Scientist: The target is an N-acetyltransferase from Alistipes sp.: MAKHNVKNNRDEERYEMEVDGELAVIEYDFPQEGVIVLTHTFVPEHLEGRGLGSELVEAVLGDIRDQGWKMVPQCGFVAHYVQRHPQWEELLYNEVTVE

The starting antibody Fv, numbered sequentially along each chain, is: VH: QVQLQESGPGLVAPSQSLSITCTVSGFSLTSYDVNWVRQPPGKGLEWLGMISDSGRSYYNSALKSRLSISKDNSKSQVFLKMNSLHTDDTARYYCARKHDAPLDYWGQGTTLTVSS VL: DIVLTQSPASLSASVGETVTITCRASGNIFGFLAWYQQKQGKSPQLLVYSASKLADGVPSRFSGSGSGTQYSLKINSLQPEDFGSYYCQHHLRRPYTFGGGTKLEIK

Co-folded model of the target and the binder:
Amino acid sequence: MAKHNVKNNRDEERYEMEVDGELAVIEYDFPQEGVIVLTHTFVPEHLEGRGLGSELVEAVLGDIRDQGWKMVPQCGFVAHYVQRHPQWEELLYNEVTVE
Amino acid sequence: QVQLQESGPGLVAPSQSLSITCTVSGFSLTSYDVNWVRQPPGKGLEWLGMISDSGRSYYNSALKSRLSISKDNSKSQVFLKMNSLHTDDTARYYCARKHDAPLDYWGQGTTLTVSS
Amino acid sequence: DIVLTQSPASLSASVGETVTITCRASGNIFGFLAWYQQKQGKSPQLLVYSASKLADGVPSRFSGSGSGTQYSLKINSLQPEDFGSYYCQHHLRRPYTFGGGTKLEIK
Repeated sequence: MAKHNVKNNRDEERYEMEVDGELAVIEYDFPQEGVIVLTHTFVPEHLEGRGLGSELVEAVLGDIRDQGWKMVPQCGFVAHYVQRHPQWEELLYNEVTVE
Repeated sequence: QVQLQESGPGLVAPSQSLSITCTVSGFSLTSYDVNWVRQPPGKGLEWLGMISDSGRSYYNSALKSRLSISKDNSKSQVFLKMNSLHTDDTARYYCARKHDAPLDYWGQGTTLTVSS
Repeated sequence: DIVLTQSPASLSASVGETVTITCRASGNIFGFLAWYQQKQGKSPQLLVYSASKLADGVPSRFSGSGSGTQYSLKINSLQPEDFGSYYCQHHLRRPYTFGGGTKLEIK
């Protein structure tokens, strides 16, 4: 199983995973200290179908947990991922539900 | 102690460009975001855009083709540029600070009139 | 972009009354809503953020509430200095759009 490094690029306000010279990203904003809003997920088209979006989400959720943050998944990919992997529901900001 | 102050040209002809400077004191531009908001006479508030503590700019989508926001951290100045002015751009222009609390300190604003 | 709709657009009330102004978001903003007061000829001032947190120095007769897409600002025991315009703004994510405003006239 190949694992790619995921970097939190604070200057660009996004998580980045570089694969074959291209970036898969999850963009974010902070509406308050300790709460991260995940606003957009992008995986380059030719990298689709390789499970790379799921790998990126898992790494991002792991970092959010390690930082002690709560999250608001405002992109459908992350929201759907959490819906199917309920162990990550504990990271949801207290008024957030995934449907 | 925290202060923001806008300065601009006051009167500008249509099709010209606007440049407004927000000078801040009492806080560092590397620790806080600065937002720009305008208000046409007798009308409501319109968010124009912002520059983050790391220097990334974000814009109102309706205006982004004409807007540029930049800053000089060492001079404690934030700059708003707007090209291709028309009379609808007549407004009071504010800069305001953001961190956890949104727009907690505002400048007094500076009035721009776009008239031939 | 998230659109905020304020109501009413204007209202008149007497000193001592309690008034409520509402703000409806086009999508869930998860409590990340702020309220500003703007007195005639002055800059806006932050009253409330994160739906219900009072900004420093704001009198306790102001309170904010709401969740999801529906939010309110309540002013108890209205004072003469409370007249002016009130704006909501969300701070969930960029762009941080404003509501259209509510003009409060005291009679």

Colleague: All structures and outcomes here are computed predictions, and none is a laboratory measurement.

Scientist: What does the first step, light Leu92→Ile/Arg94→Phe, do?

Colleague: Light Leu92 rests against target Val37 and Gln74, while light Arg94 forms salt bridges with target Glu13 and Asp29 and a hydrogen bond to the target's Tyr28 backbone. The variant is a far poorer predicted binder, so the start remains the baseline. No reliable pose emerges. Losing a positive charge beside acidic residues is a plausible cause, though branching at light 92 may also matter.

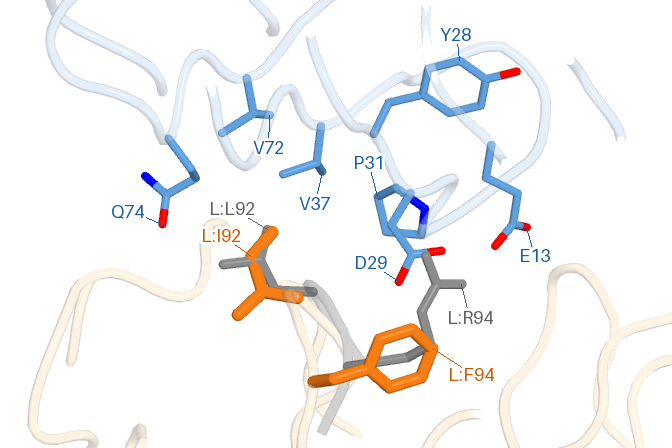
Light Leu92→Ile/Arg94→Phe is overlaid on the baseline pose near target Glu13, Asp29 and Val37, with old side chains gray, new ones orange and target residues blue. Each close-up shows one of several predicted models, with close polar atoms joined by dashes; some don't hold up in repeat predictions, and the text doesn't count them.

Scientist: And heavy Tyr58→Asn/Ala101→Gly?

Colleague: Heavy Tyr58 hydrogen-bonds to target Glu13, and heavy Ala101 has no lasting contact. This is a better predicted binder and becomes the baseline. Heavy Asn58 gives up that bond and heavy Gly101 only grazes target Pro31, but heavy Arg56 gains a salt bridge with target Glu13. Removing the ring may let the arginine reach it, though the edits' effects cannot be separated.

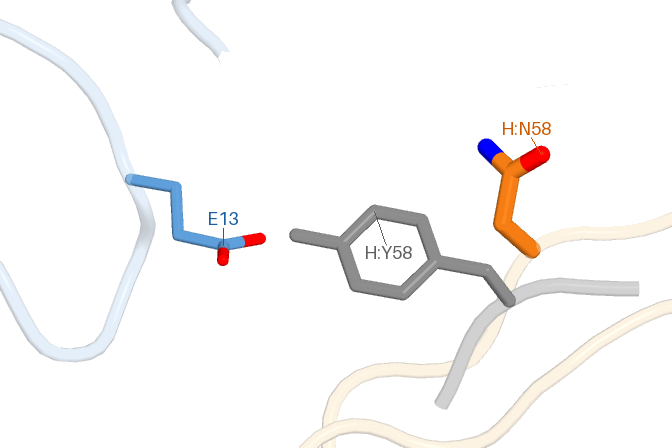
Heavy Tyr58→Asn is shown beside target Glu13.

Scientist: What about light His91→Phe/Arg93→Thr?

Colleague: Light His91 brushes target Pro31. Light Arg93 lies against target Asp29 and Thr39 and hydrogen-bonds to target Gln74. The step is expected to reduce affinity and is dropped. Light Phe91 adds no packing, light Thr93 meets target Val37 instead, and heavy Ser54 and light Arg94 lose their bonds to the target backbone at Asp11 and Tyr28. Threonine probably lacks the reach to replace arginine.

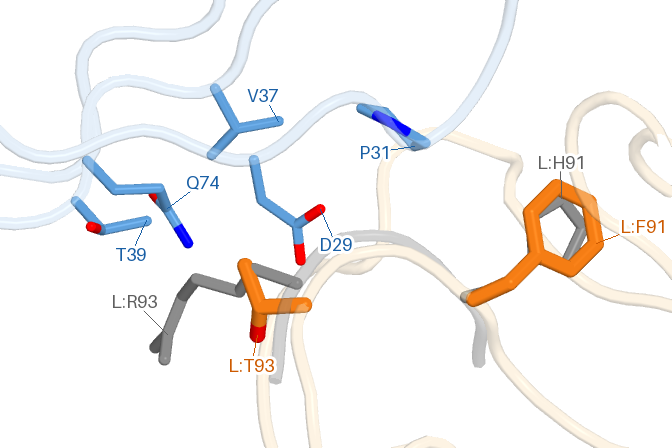
Light His91→Phe/Arg93→Thr appears with target Pro31, Val37, Thr39 and Gln74.

Scientist: How does light Phe30→Trp/Gly31→Pro fare?

Colleague: Light Phe30 sits against target Val72 and Tyr93, and both old residues hydrogen-bond through their backbones to target Glu95. It is a poorer predicted binder, so the baseline stays. Light Trp30 finds no stable contact, light Pro31 leans on target Tyr93, and light Phe32 loses target Val35. Tryptophan may be too bulky, and proline has no backbone NH to donate.

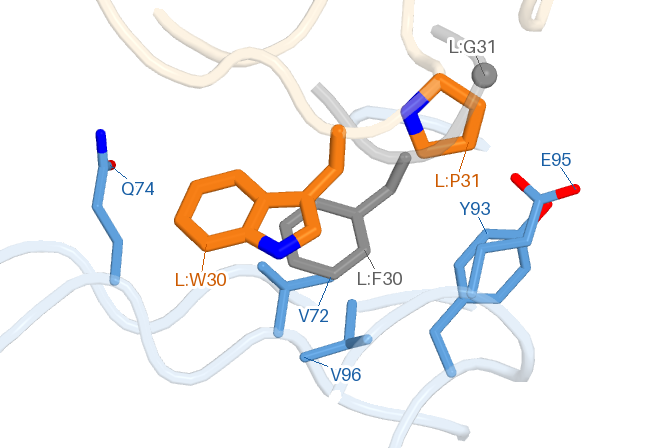
Light Phe30→Trp/Gly31→Pro is drawn with target Val72, Tyr93 and Glu95.

Scientist: What happens with light Leu92→Ala/Arg94→Ser?

Colleague: Light Leu92 touches target Val37, and light Arg94 pairs with target Glu13 and Asp29. These edits are expected to reduce affinity greatly and are discarded. The new contacts cannot be placed with confidence, but such short side chains presumably sacrifice both packing and charge pairing.

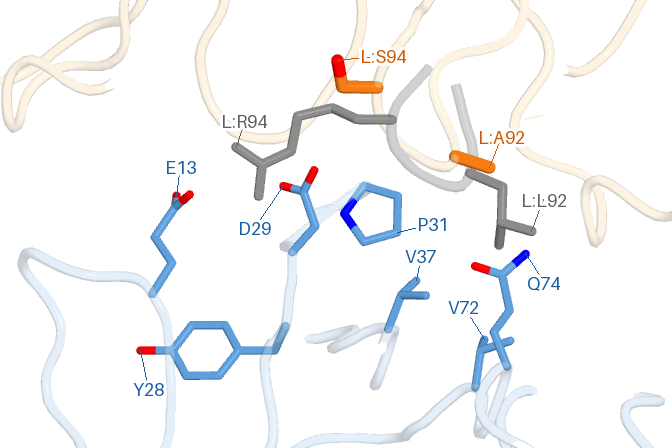
Light Leu92→Ala/Arg94→Ser is shown with target Glu13, Asp29 and Val37.

Scientist: And light Phe32→Arg/Ser52→Gly?

Colleague: Light Phe32 nestles among target Pro31, Gln32, Val35 and Tyr93, whereas light Ser52 has no regular partner. The result is a much poorer predicted binder and is not kept. It has no dependable pose. A charge probably suits that largely nonpolar patch badly, though glycine could also loosen its own loop.

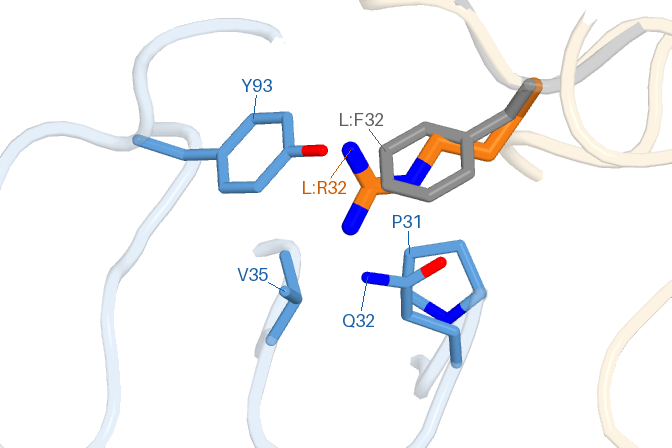
Light Phe32→Arg is overlaid on the baseline pose among target Pro31, Gln32, Val35 and Tyr93.

Scientist: What comes of light Gly31→Lys/Tyr96→His?

Colleague: The light Gly31 backbone hydrogen-bonds to target Glu95, and light Tyr96 to target Asp29. The pair is expected to reduce affinity, so the baseline holds. Light Lys31 makes a salt bridge with target Glu95, but light His96 loses contact, and the bonds to target Asp11 and Tyr28 disappear. The new charge pair apparently cannot repay those losses.

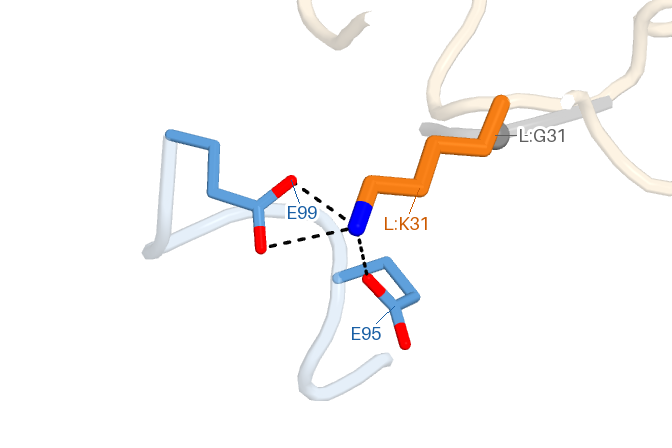
Light Gly31→Lys appears near target Glu95 and Glu99.

Scientist: How about light Phe32→Leu/Arg93→Pro?

Colleague: Light Phe32 covers the patch around target Val35, and light Arg93 reaches target Asp29, Thr39 and Gln74. This is a far poorer predicted binder and is set aside. Its placement is uncertain. Leucine lacks the flat ring and proline may distort the loop, so either could be responsible.

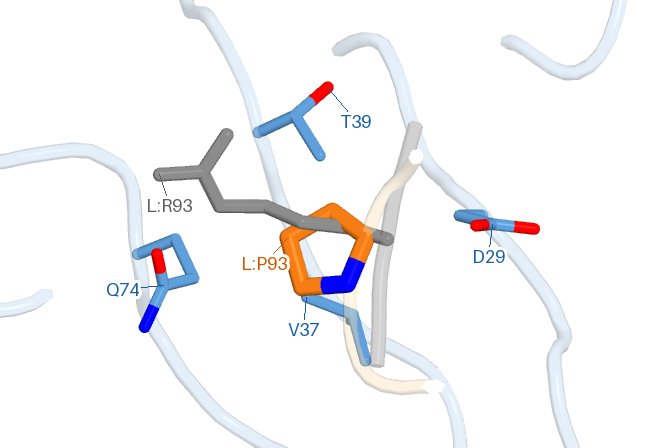
Light Arg93→Pro is drawn with target Asp29, Val37, Thr39 and Gln74.

Scientist: And light Phe32→Ile/Arg94→Tyr?

Colleague: Light Phe32 occupies that same patch, and light Arg94 bridges target Glu13 and Asp29. The step is expected to reduce affinity sharply and is not carried forward. No clear pose results. Tyrosine can hydrogen-bond but cannot supply the positive charge, and isoleucine may fit the ring's site poorly.

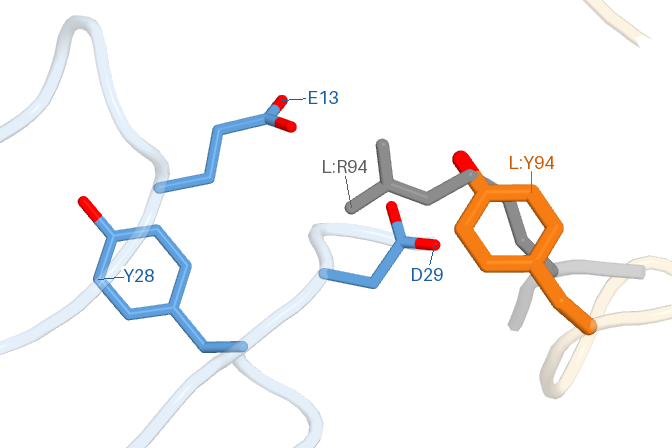
Light Arg94→Tyr is overlaid on the baseline pose beside target Glu13, Tyr28 and Asp29.

Scientist: What does heavy Gly101→Leu/light Phe32→Asn do?

Colleague: Heavy Gly101 grazes target Pro31, part of the patch under light Phe32. The variant is a much poorer predicted binder, leaving the baseline unchanged. Its contacts are unresolved. Asparagine probably offers too little nonpolar surface, and leucine may crowd target Pro31.

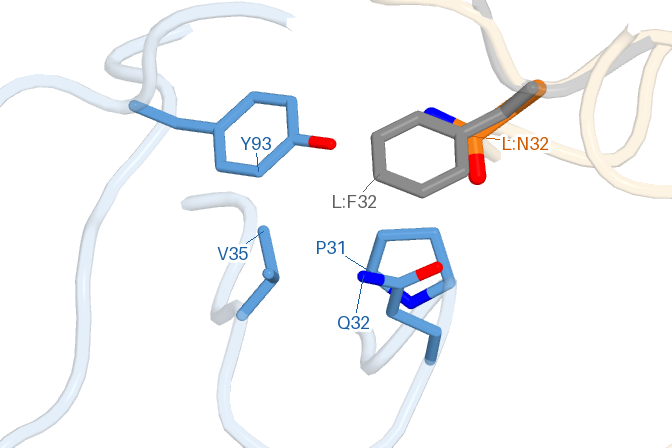
Light Phe32→Asn is placed on the baseline pose with target Pro31, Gln32, Val35 and Tyr93.

Scientist: What about light Phe32→Val/Leu92→Lys?

Colleague: Light Phe32 and Leu92 cover nearby parts of a target strand, at Val35 and Val37. Replacing them is expected to reduce affinity greatly, so both stay. There is no trustworthy pose, but valine may leave a gap, while lysine would bring a charge to a hydrophobic surface.

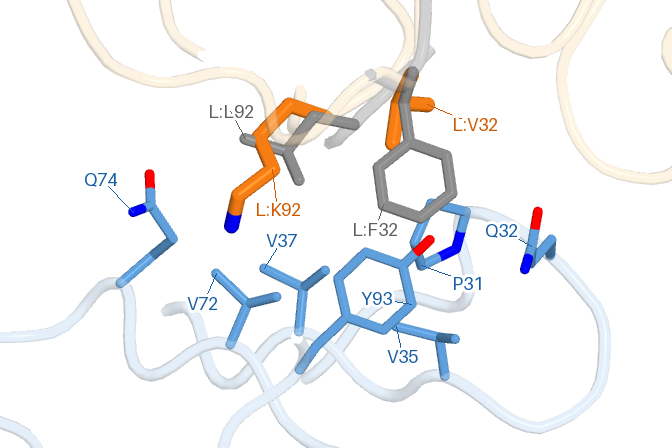
Light Phe32→Val/Leu92→Lys is overlaid on the baseline pose near target Pro31, Val35, Val37 and Tyr93.

Scientist: And light Ser50→Asp/Arg93→Leu?

Colleague: Light Ser50 skims target Gln32, and light Arg93 contacts target Asp29, Thr39 and Gln74. This is a far poorer predicted binder and is dropped. Light Asp50 still only skims target Gln32, light Leu93 keeps just target Thr39, and the bonds to target Asp11 and Tyr28 are lost. Making the binder more negative probably works against it at this acidic site.

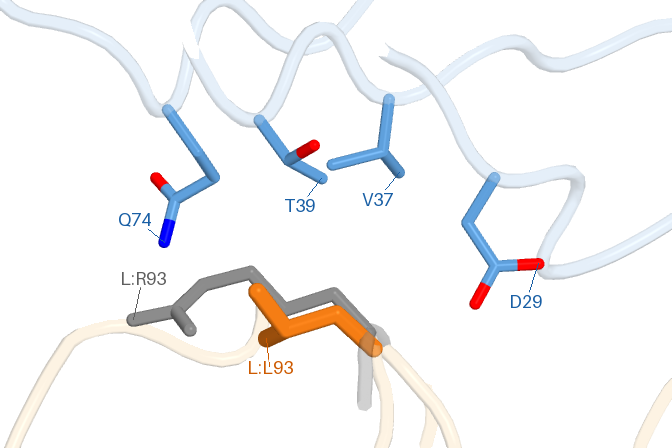
Light Arg93→Leu is shown with target Asp29, Val37, Thr39 and Gln74.

Scientist: How does light Phe32→Met/Ser50→Lys fare?

Colleague: Both old residues meet target Gln32, the serine only lightly, and the ring also covers target Pro31, Val35 and Tyr93. The edits are expected to reduce affinity steeply, and the baseline stands. No pose is well defined. Flexible methionine may be a poor substitute for a rigid ring, and the lysine's role is unclear.

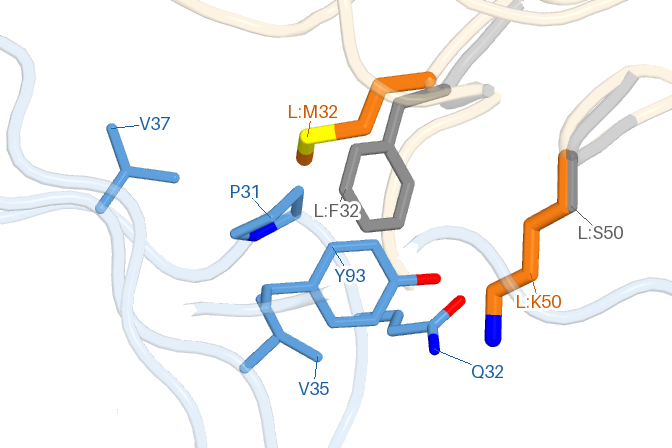
Light Phe32→Met/Ser50→Lys is placed on the baseline pose near target Pro31, Gln32, Val35 and Tyr93.

Scientist: What happens with heavy Gly101→Arg/light Phe32→Tyr?

Colleague: Heavy Gly101 just reaches target Pro31, against which light Phe32 packs. The variant is a much poorer predicted binder and is discarded. It cannot be positioned reliably. The added hydroxyl, the bulky arginine or both may lack room.

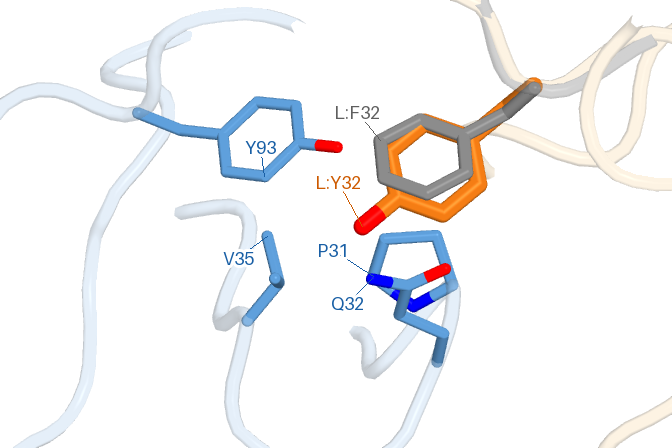
Light Phe32→Tyr is overlaid on the baseline pose among target Pro31, Gln32, Val35 and Tyr93.

Scientist: And heavy Lys98→Arg/light His91→Tyr?

Colleague: Heavy Lys98 makes glancing contact with target Phe30, as light His91 does with target Pro31. This step is expected to enhance affinity and gives the new baseline. Heavy Arg98 hydrogen-bonds to the backbone of target Phe30, and light Tyr91 settles against target Pro31. Both plausibly tighten the fit around this target loop. Phenylalanine at light 91 made no such gain in packing, so a larger ring alone may not suffice.

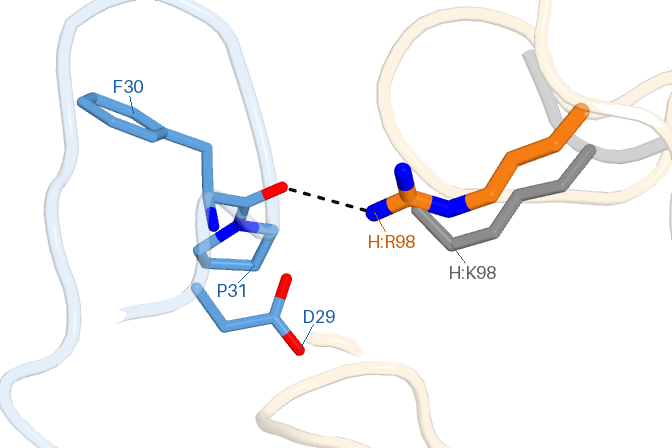
Heavy Lys98→Arg appears with target Asp29, Phe30 and Pro31.

Scientist: What about light Phe32→Tyr/Leu92→His?

Colleague: Light Phe32 still covers the patch around target Val35, and light Leu92 touches target Val37 and Gln74. The result is a far poorer predicted binder and is not kept. No convincing pose appears. Added polarity may disturb the hydrophobic packing, though again the tyrosine is not tested alone.

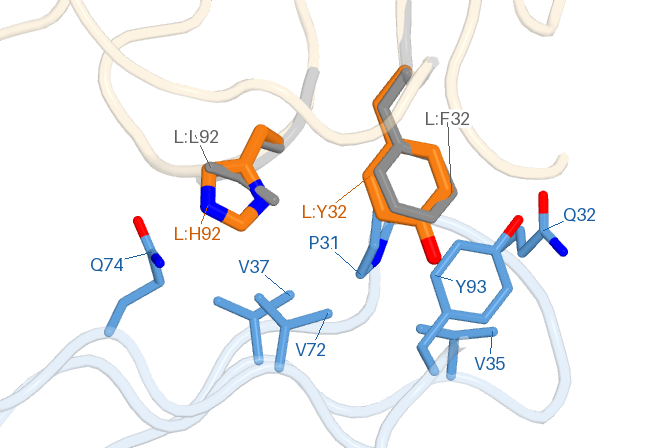
Light Phe32→Tyr/Leu92→His is overlaid on the baseline pose near target Pro31, Val35, Val37 and Gln74.

Scientist: What comes of heavy Asp100→His/Gly101→Ser?

Colleague: Heavy Asp100 lies against target Gln32 and Glu33 and bonds to the latter's backbone, putting like charges close together. Heavy Gly101 grazes target Pro31. The variant is a better predicted binder and becomes the baseline. Heavy His100 rests on target Phe30, Gln32 and Glu33, and both it and heavy His99 hydrogen-bond to that glutamate. Heavy Ser101 bonds backbone to backbone with target Pro31. Light Phe30 gains target Val96, while light Gly31 loses target Glu95. Relieved repulsion and the new bonds probably both help.

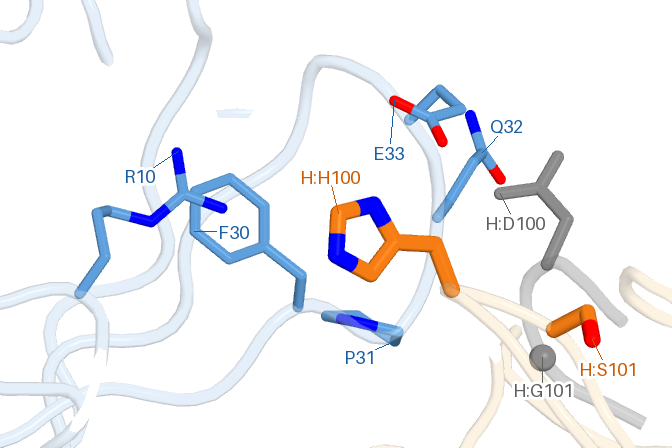
Heavy Asp100→His/Gly101→Ser is drawn with target Phe30, Pro31, Gln32 and Glu33.

Scientist: And heavy Ser101→Lys/light Arg94→Ile?

Colleague: Heavy Ser101 holds the backbone of target Pro31, and light Arg94 pairs with target Glu13 and Asp29. The step is expected to reduce affinity greatly and is dropped. The pose shifts, neither new residue keeps a contact, and heavy Arg98, His99 and His100 lose their hydrogen bonds to the target. Lost charge pairing, perhaps with crowding by lysine, seems to unseat the binder.

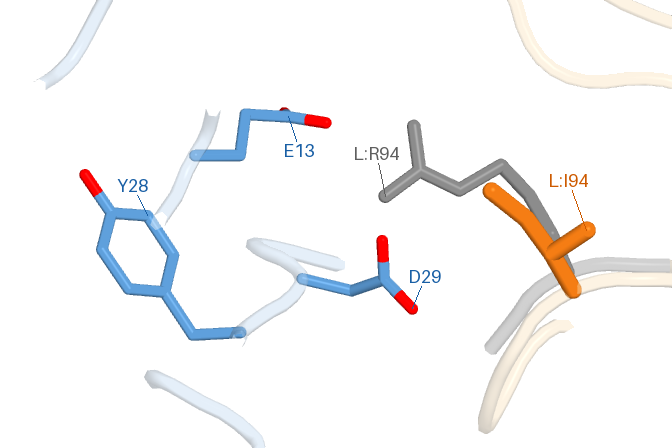
Light Arg94→Ile is shown with target Glu13, Tyr28 and Asp29.

Scientist: Which design comes out best overall?

Colleague: Relative to the start, it carries heavy Tyr58→Asn/Lys98→Arg/Asp100→His/Ala101→Ser and light His91→Tyr. It is a far better predicted binder, with a confidently modelled interface. Its sequence is: VH: QVQLQESGPGLVAPSQSLSITCTVSGFSLTSYDVNWVRQPPGKGLEWLGMISDSGRSNYNSALKSRLSISKDNSKSQVFLKMNSLHTDDTARYYCARRHHSPLDYWGQGTTLTVSS VL: DIVLTQSPASLSASVGETVTITCRASGNIFGFLAWYQQKQGKSPQLLVYSASKLADGVPSRFSGSGSGTQYSLKINSLQPEDFGSYYCQHYLRRPYTFGGGTKLEIK

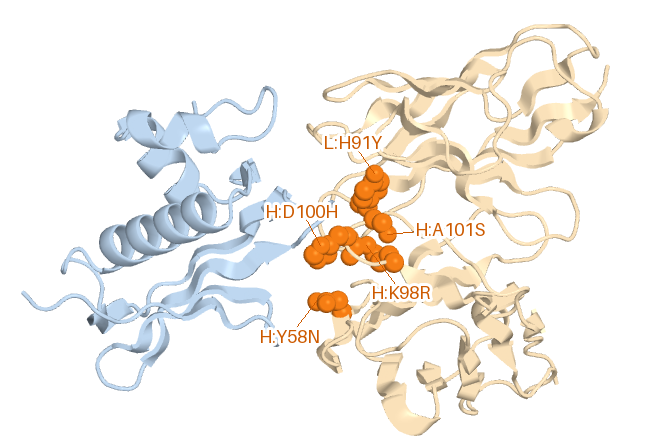
The whole final complex shows the target in pale blue and the binder in pale orange, with side chains that differ from the start as orange spheres.

Scientist: So what does this target want from a binder?

Colleague: The edits all come in pairs, so preferences at single positions are inferences. On the light chain, the predictions favor Phe32 on the patch formed by target Pro31, Gln32, Val35 and Tyr93, and positively charged Arg94 beside target Glu13 and Asp29. Every variant replacing either is a far poorer predicted binder. Around them, the predictions favor hydrophobic light Phe30 and Leu92, the long light Arg93, light Tyr91 against target Pro31, and light Tyr96 bonded to target Asp29.

On the heavy chain, they favor Ser54 bonded to target Asp11, Arg56 free to reach target Glu12 and Glu13, and hydrogen-bond donors at 98 to 100 facing the target loop from Phe30 to Glu33. A small residue seems to suit heavy 101, although large ones appear only alongside edits to light Phe32 or Arg94. Overall, the predictions favor avoiding negative charge near the target's acidic residues, polar groups on its hydrophobic patches, and proline in the contacting light-chain loops.